# An antibody Fv against a cyanobacterial hemerythrin-domain protein

The starting antibody covers a largely helical surface, with leucines and isoleucine set among glutamines and charged residues. The target is a hemerythrin HHE cation binding domain-containing protein from Cyanophyceae.

Target: MSMQISDRHLPITNSTLRTLIAELGEECLKVQGLIEQFQLPSLTANQQAEILAELLSSAVHLHTHCDDEFQELISEAMEKLPDD

Starting design: VH: QVQLPESGPRLVKPSETLSLTCSVSGESISNSLYFWTWIRQHPGKGLEWIGNINKFDIIQYSPSLKTRLTISIDTSKNQFYLRLNSATAADTAVYYCARAVYVLTEDWTPYLLMGVWGQGTTVTVSS VL: DIVMTQSPLSLPVTPGEPASISCRSSQSLLDSNGNNYLDWYLQKPGQSPQLLIYLASNRASGVPDRFSGSGSGTYFTLKISRVEAEDVGVYYCMQKLEFPYTFGQGTKVEIK

In silico complex, binder last:
Amino acid sequence: MSMQISDRHLPITNSTLRTLIAELGEECLKVQGLIEQFQLPSLTANQQAEILAELLSSAVHLHTHCDDEFQELISEAMEKLPDD
Amino acid sequence: QVQLPESGPRLVKPSETLSLTCSVSGESISNSLYFWTWIRQHPGKGLEWIGNINKFDIIQYSPSLKTRLTISIDTSKNQFYLRLNSATAADTAVYYCARAVYVLTEDWTPYLLMGVWGQGTTVTVSS
Amino acid sequence: DIVMTQSPLSLPVTPGEPASISCRSSQSLLDSNGNNYLDWYLQKPGQSPQLLIYLASNRASGVPDRFSGSGSGTYFTLKISRVEAEDVGVYYCMQKLEFPYTFGQGTKVEIK
Repeated sequence: MSMQISDRHLPITNSTLRTLIAELGEECLKVQGLIEQFQLPSLTANQQAEILAELLSSAVHLHTHCDDEFQELISEAMEKLPDD
Repeated sequence: QVQLPESGPRLVKPSETLSLTCSVSGESISNSLYFWTWIRQHPGKGLEWIGNINKFDIIQYSPSLKTRLTISIDTSKNQFYLRLNSATAADTAVYYCARAVYVLTEDWTPYLLMGVWGQGTTVTVSS
Repeated sequence: DIVMTQSPLSLPVTPGEPASISCRSSQSLLDSNGNNYLDWYLQKPGQSPQLLIYLASNRASGVPDRFSGSGSGTYFTLKISRVEAEDVGVYYCMQKLEFPYTFGQGTKVEIK
């Protein structure tokens, strides 16, 4: 299954949760790309600092994004799924 | 819609500097997931990767060209550039710019896809 | 540098029939995660190259399913299950395991 969330429609009925999950996926891709670039050979200290600054920004966005409200939306969506 | 027109002089004299510009339209050149790439195609021959640059000024050069080659980026103009010093007839080629973008594969591995190319510009090095 | 060798260099085809192009690398393109860092491009007459296949076997967006890629390590194959007239052009494999990225010589596919 492809993990490129921007290339696929999310099967989530709650439109707010669908948007938040898509935004989470985009931020995760950015983090993975920054980590890959940080591993390149022969980076200068300035280049390393710029990548770390973007990683810090992403860490703040993830922290804010994954708050109690988001967790509640996920829990509510789980409760609406059928059980046996 | 992203477009990557290449521009610059089409005729360069031997020993002079070959200079090209790639103008990015339809999106910002300043993106953490992008590498901006130069590729050339020699007459009647195949493709050769020249090098790339990203918004962090991280650059990779083809080792065979590295001593003569400069790639640079100007995010305020949404452009990136190729300079190749001491041109010779062997530098006659069609020059392409291309955008490479990180994507996640099915196994969550980041991989750089080079899917958007400019139309190419022919540069001839001749007296 | 990793040398990429394509075969054949010229491939005349009849529309409706299958076609196969091979690409060999001078060293393994397999990384520690099991991915083969090989891409396939098509350059149609008068056009820029376009991405067909990435990581040996994944079709790029919008590429018809008659194109398929396979192989691992040092040997890779691009197959066209039923060639159409629009499939003519030069096909290139490219390795992206290490810098500099390198291309095969190209395989010219044309209608015979």

All structures and outcomes here come from computation, not experiment. Numbering is sequential along each chain, not by an antibody scheme.

## 1. Heavy-chain 32, 106 and 110

The replacements are heavy-chain S32→V, E106→M and P110→L. S32 makes a backbone hydrogen bond to target Q37, E106 grazes M3, and P110 rests on Q32 and E36. Together they are expected to raise affinity, and all carry forward.

V32 keeps the bond and adds packing on target K30, L34 and E54, plausibly through its extra nonpolar surface. M106 grazes R8, and L110 keeps proline's partners.

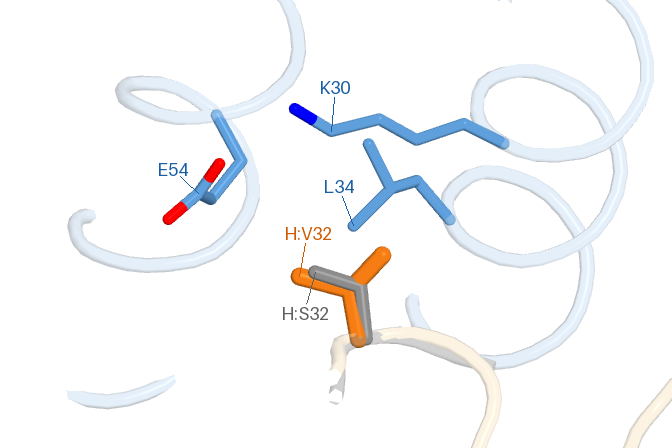
Heavy-chain S32→V beside target K30, L34 and E54, with the old side chain gray, the new one orange and the target blue. These views use one predicted model apiece and draw its polar contacts as dashes; the text goes by what most predictions agree on, which may be fewer bonds.

## 2. Heavy-chain 106, 108 and 110

Heavy-chain M106→S, W108→F and L110→P alter residues that respectively graze target R8, pack on R8, and cover Q32 and E36. This form is predicted to grip less tightly than the best design so far, and is dropped.

The model cannot place it reliably, so contacts offer no explanation.

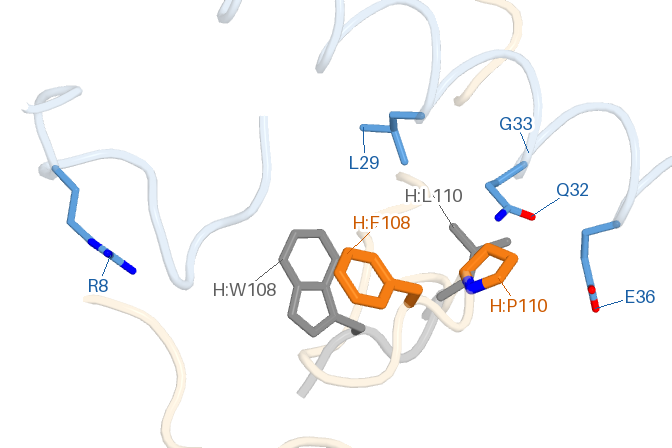
Heavy-chain L110→P and W108→F with target R8, L29, Q32, G33 and E36.

## 3. Heavy-chain 101 and 104, light-chain 61 and 96

This design combines heavy-chain V101→A and L104→M with light-chain S61→R and K96→R. Only L104 has a steady contact, with target L29. Per the model, the set probably enhances recognition greatly, and it becomes the best design so far.

M104 and M106 now form backbone-to-backbone hydrogen bonds with target I5 and M3. Light-chain R61 hydrogen-bonds to Q4 and makes a salt bridge with D7, while A101 and R96 make no lasting contact. Securing the target's N-terminal segment likely explains the gain.

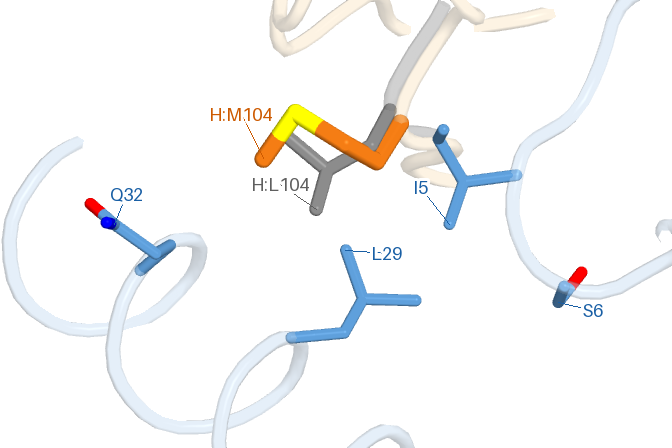
Heavy-chain L104→M with target I5, S6, L29 and Q32.

## 4. Heavy-chain 33, 58 and 110

Heavy-chain L33→D, I58→L and L110→H change residues lying respectively on target L29 and K30, L40 and L43, and Q32 and E36. They are expected to lower affinity sharply, and none is kept.

No dependable pose emerges. Putting polar groups in place of packing leucines may be costly.

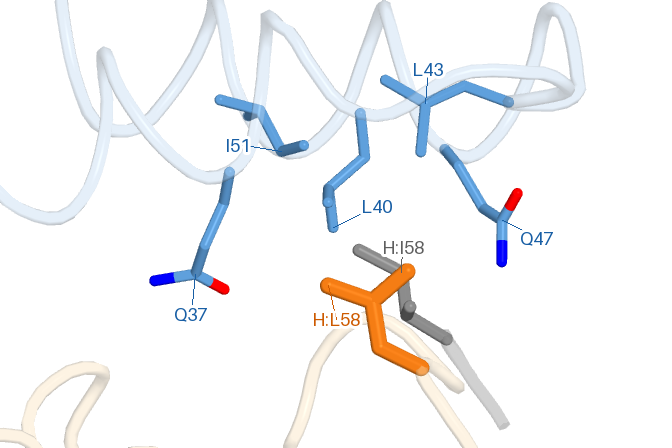
Heavy-chain I58→L with target Q37, L40, L43, Q47 and I51.

## 5. Heavy-chain 32, 102 and 110

Next come heavy-chain V32→Y, Y102→N and L110→T. V32 touches target K30, L34, Q37 and E54; Y102 covers G33, E36 and Q37; L110 meets Q32 and E36. The modelled grip is far looser, and the design is set aside.

Its placement is uncertain, leaving crowding at 32 and lost packing at 102 or 110 as guesses.

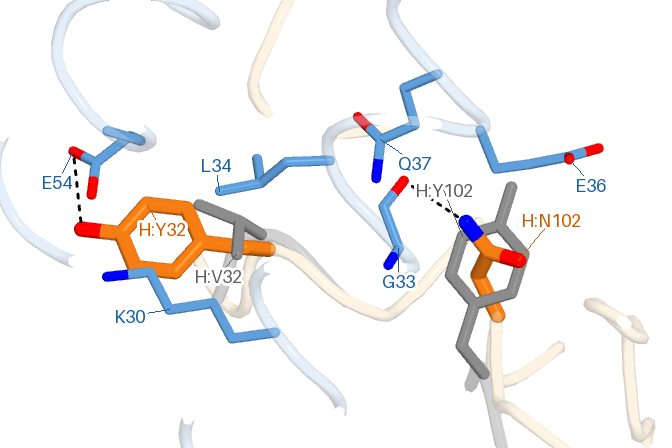
Heavy-chain V32→Y and Y102→N with target K30, G33, L34, E36, Q37 and E54.

## 6. Heavy-chain 108, light-chain 37 and 60

Heavy-chain W108→G accompanies light-chain Y37→R and A60→E. W108 now packs on target I5; the others have no steady partner. Per the model, recognition probably improves, making this the best design so far.

G108 and R37 make no stable contact, and E60 only brushes target Q4. However, heavy-chain M104 gains packing on I5 and M106 on Q4, while Y102 hydrogen-bonds to E36. Removing the bulky indole may let the loop settle, though no design isolates that replacement.

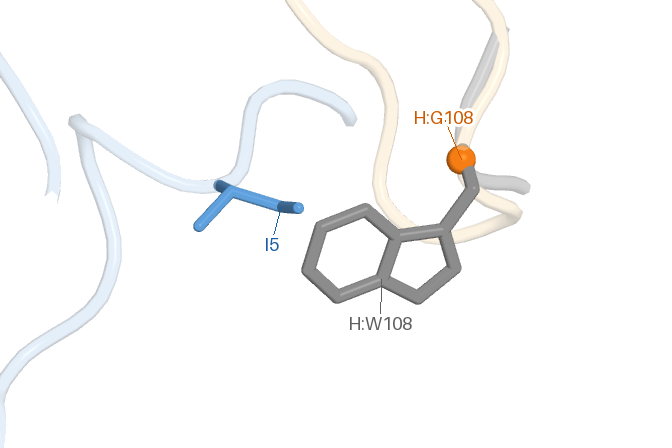
Heavy-chain W108→G beside target I5.

## 7. Heavy-chain 102 and 106, light-chain 61

Heavy-chain Y102→W and M106→D join light-chain R61→S. Y102 bonds to target E36, M106 lies along M3, Q4, I5 and R8, and R61 holds Q4 and D7. Affinity is expected to fall steeply, so these are discarded.

W102 still covers G33 and E36 but loses Q37 and the hydrogen bond. D106 and S61 disengage, and heavy-chain M104 releases I5. The hold on the N-terminal segment appears to unravel.

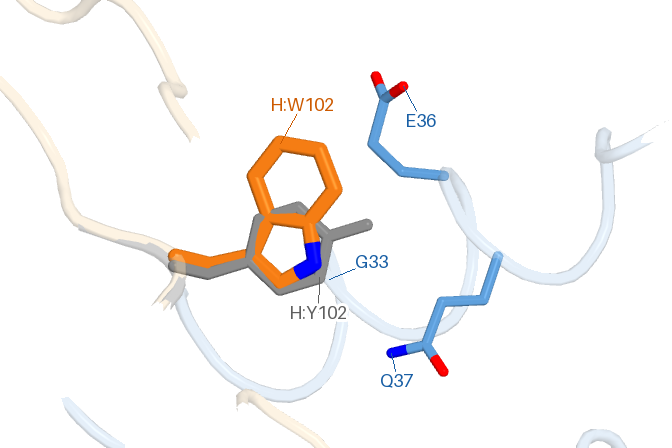
Heavy-chain Y102→W with target G33, E36 and Q37.

## 8. Heavy-chain 56, 58 and 113

The replacements are heavy-chain F56→R, I58→Y and L113→Y. F56 packs among target L34, Q37, E50, I51 and E54; I58 meets L40 and L43; L113 skims Q4. This form is predicted to grip less tightly and is not retained.

R56 gains a salt bridge with E54, Y58 bonds to the P41 backbone, and Y113 has no steady partner. The new bonds apparently fail to offset losing contact with L34, along with the heavy-chain Y102 bond to E36 and M106 bond to M3.

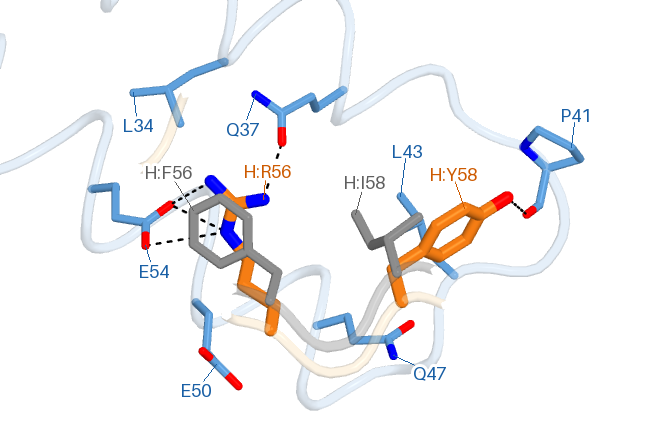
Heavy-chain F56→R and I58→Y with target L34, Q37, P41, L43, Q47, E50 and E54.

## 9. Heavy-chain 104 and 110, light-chain 58

Heavy-chain M104→F and L110→F come with light-chain N58→T. M104 holds target I5, L110 covers Q32 and E36, and N58 touches M3. Per the model, recognition probably suffers, and the best design so far stands.

Both rings pack on L29 and Q32. F104 keeps its backbone bond to I5 but stops packing there, T58 leaves M3, and heavy-chain Y102 loses its E36 bond. Added helix coverage seems a poor trade for these contacts.

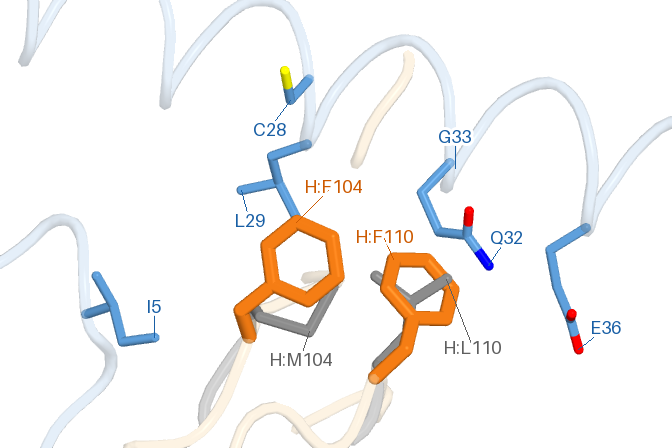
Heavy-chain M104→F and L110→F with target I5, C28, L29, Q32, G33 and E36.

## 10. Heavy-chain 102 and 113, light-chain 61

Heavy-chain Y102→L and L113→F accompany light-chain R61→Y. Y102 spans target G33, E36 and Q37, L113 skims Q4, and R61 binds Q4 and D7. A large drop in affinity is expected, so none carries forward.

L102 reaches only G33, F113 loses touch, and Y61 merely brushes R8. Heavy-chain M104 again releases I5. Leucine cannot bond to E36, nor tyrosine form a salt bridge with D7, which probably contributes.

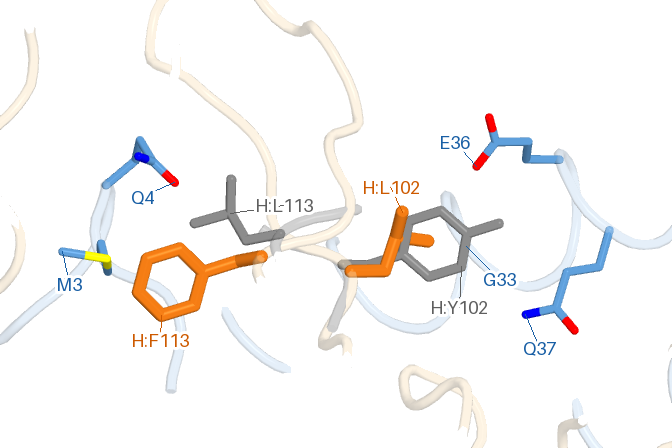
Heavy-chain Y102→L and L113→F with target M3, Q4, G33, E36 and Q37.

## 11. Heavy-chain 56 and 105, light-chain 54

Heavy-chain F56→V and T105→F join light-chain framework Y54→L. F56 occupies the patch around target L34 and I51, while T105 and Y54 lightly touch the N-terminal segment. The predicted grip is much weaker, and the design is dropped.

F105 packs on target S2, M3 and Q4, but L54 disengages and V56 retains only E50. Valine is probably too small to fill the ring's place.

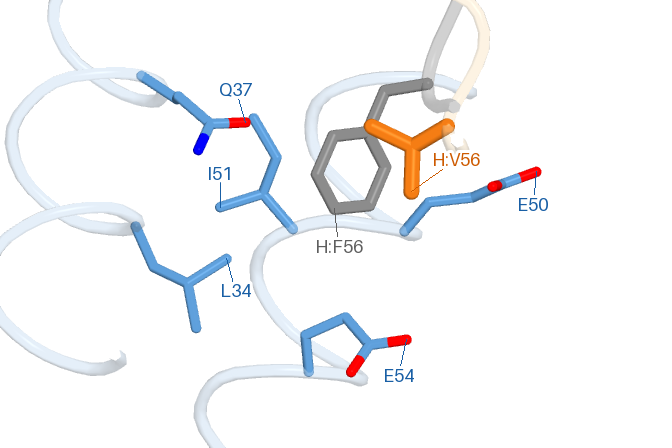
Heavy-chain F56→V with target L34, Q37, E50, I51 and E54.

## 12. Heavy-chain 33, light-chain 58 and 61

This design pairs heavy-chain L33→W with light-chain N58→M and R61→L. L33 rests on target L29 and K30, N58 on M3, and R61 on Q4 and D7. Per the model, recognition is probably badly impaired, and these are left behind.

The complex is too uncertain to interpret, although leucine has no charge to offer D7.

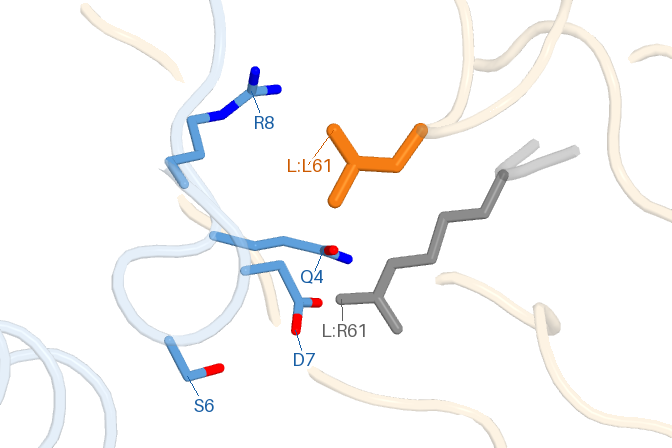
Light-chain R61→L with target Q4, S6, D7 and R8.

## 13. Heavy-chain 106 and 109, light-chain 61

Heavy-chain M106→E and T109→I come with light-chain R61→S. M106 and R61 engage the target's N-terminal segment, whereas T109 has no steady contact. The set is expected to lower affinity and is not adopted.

E106 and I109 find no partner, and S61 only grazes target S2. Heavy-chain M104 loses I5, and Y102 its E36 bond. As in design 7, an acid at 106 with serine at 61 appears to loosen the segment.

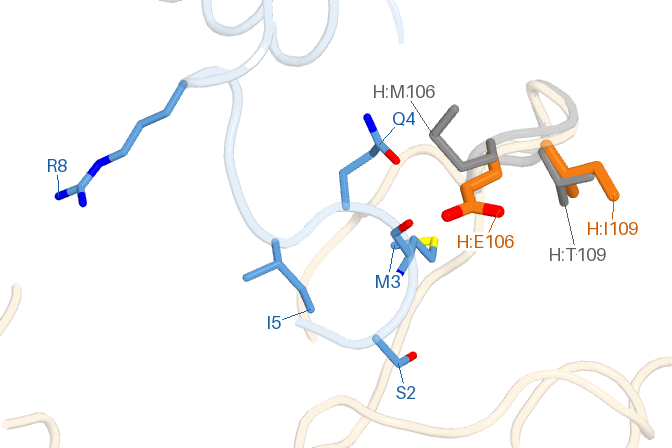
Heavy-chain M106→E and T109→I with target S2, M3, Q4, I5 and R8.

## 14. Heavy-chain 35 and 102, light-chain 58

Heavy-chain F35→M and Y102→E accompany light-chain N58→G. Both rings pack on target Q37, Y102 also meets G33 and E36, and N58 touches M3. This form is predicted to grip far less tightly and is set aside.

E102 lies near target E36, where like charges probably repel, and G58 scarcely reaches M3. Q37 loses contact with heavy-chain positions 35, 56 and 102, and its bond to V32.

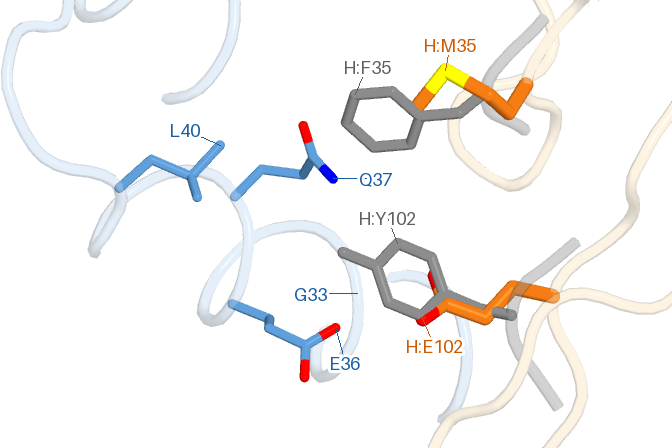
Heavy-chain Y102→E and F35→M with target G33, E36, Q37 and L40.

## 15. Heavy-chain 56, 102 and 110

The replacements are heavy-chain F56→W, Y102→F and L110→W. F56 sits by target L34 and I51, Y102 bonds to E36, and L110 covers Q32 and E36. Per the model, recognition probably deteriorates greatly, and none is kept.

No trustworthy arrangement results. Oversized rings or the missing tyrosine hydroxyl could be responsible.

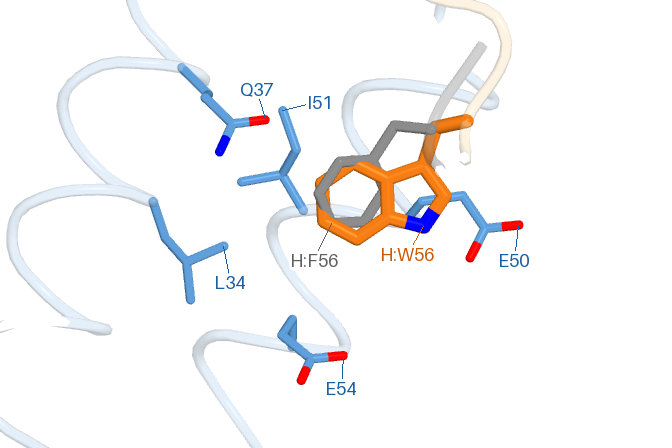
Heavy-chain F56→W with target L34, Q37, E50, I51 and E54.

## The overall best design

Design 6 is best, carrying the replacements of designs 1, 3 and 6. It is predicted to bind far better than the start, with moderate confidence in the interface.

Final design: VH: QVQLPESGPRLVKPSETLSLTCSVSGESISNVLYFWTWIRQHPGKGLEWIGNINKFDIIQYSPSLKTRLTISIDTSKNQFYLRLNSATAADTAVYYCARAAYVMTMDGTLYLLMGVWGQGTTVTVSS VL: DIVMTQSPLSLPVTPGEPASISCRSSQSLLDSNGNNRLDWYLQKPGQSPQLLIYLASNRERGVPDRFSGSGSGTYFTLKISRVEAEDVGVYYCMQRLEFPYTFGQGTKVEIK

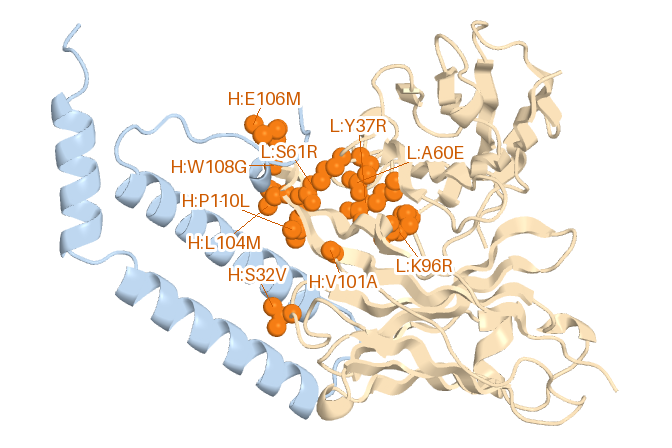
The whole final complex, target pale blue and binder pale orange, with side chains that differ from the start as orange spheres.

## What this target wants

On the helical face, the predictions favor heavy-chain F35, N54, F56 and Y102 surrounding target Q37. Phenylalanine at 56 also covers L34 and I51, and tyrosine at 102 supplies both packing and a bond to E36. Aliphatic heavy-chain V32, L33, I58 and L110 extend the packing, while K55 pairs with E54.

Along the N-terminal segment, they favor methionines at heavy-chain 104 and 106, combining backbone bonds with flexible packing, and arginine at light-chain 61 for Q4 and D7. Heavy-chain 108 can be glycine.

The predictions argue against acids at heavy-chain 102 or 106, replacing F56 or Y102, aromatics at 110, and removing light-chain R61. Because replacements always come in groups, these preferences are inferences, best supported where several designs agree.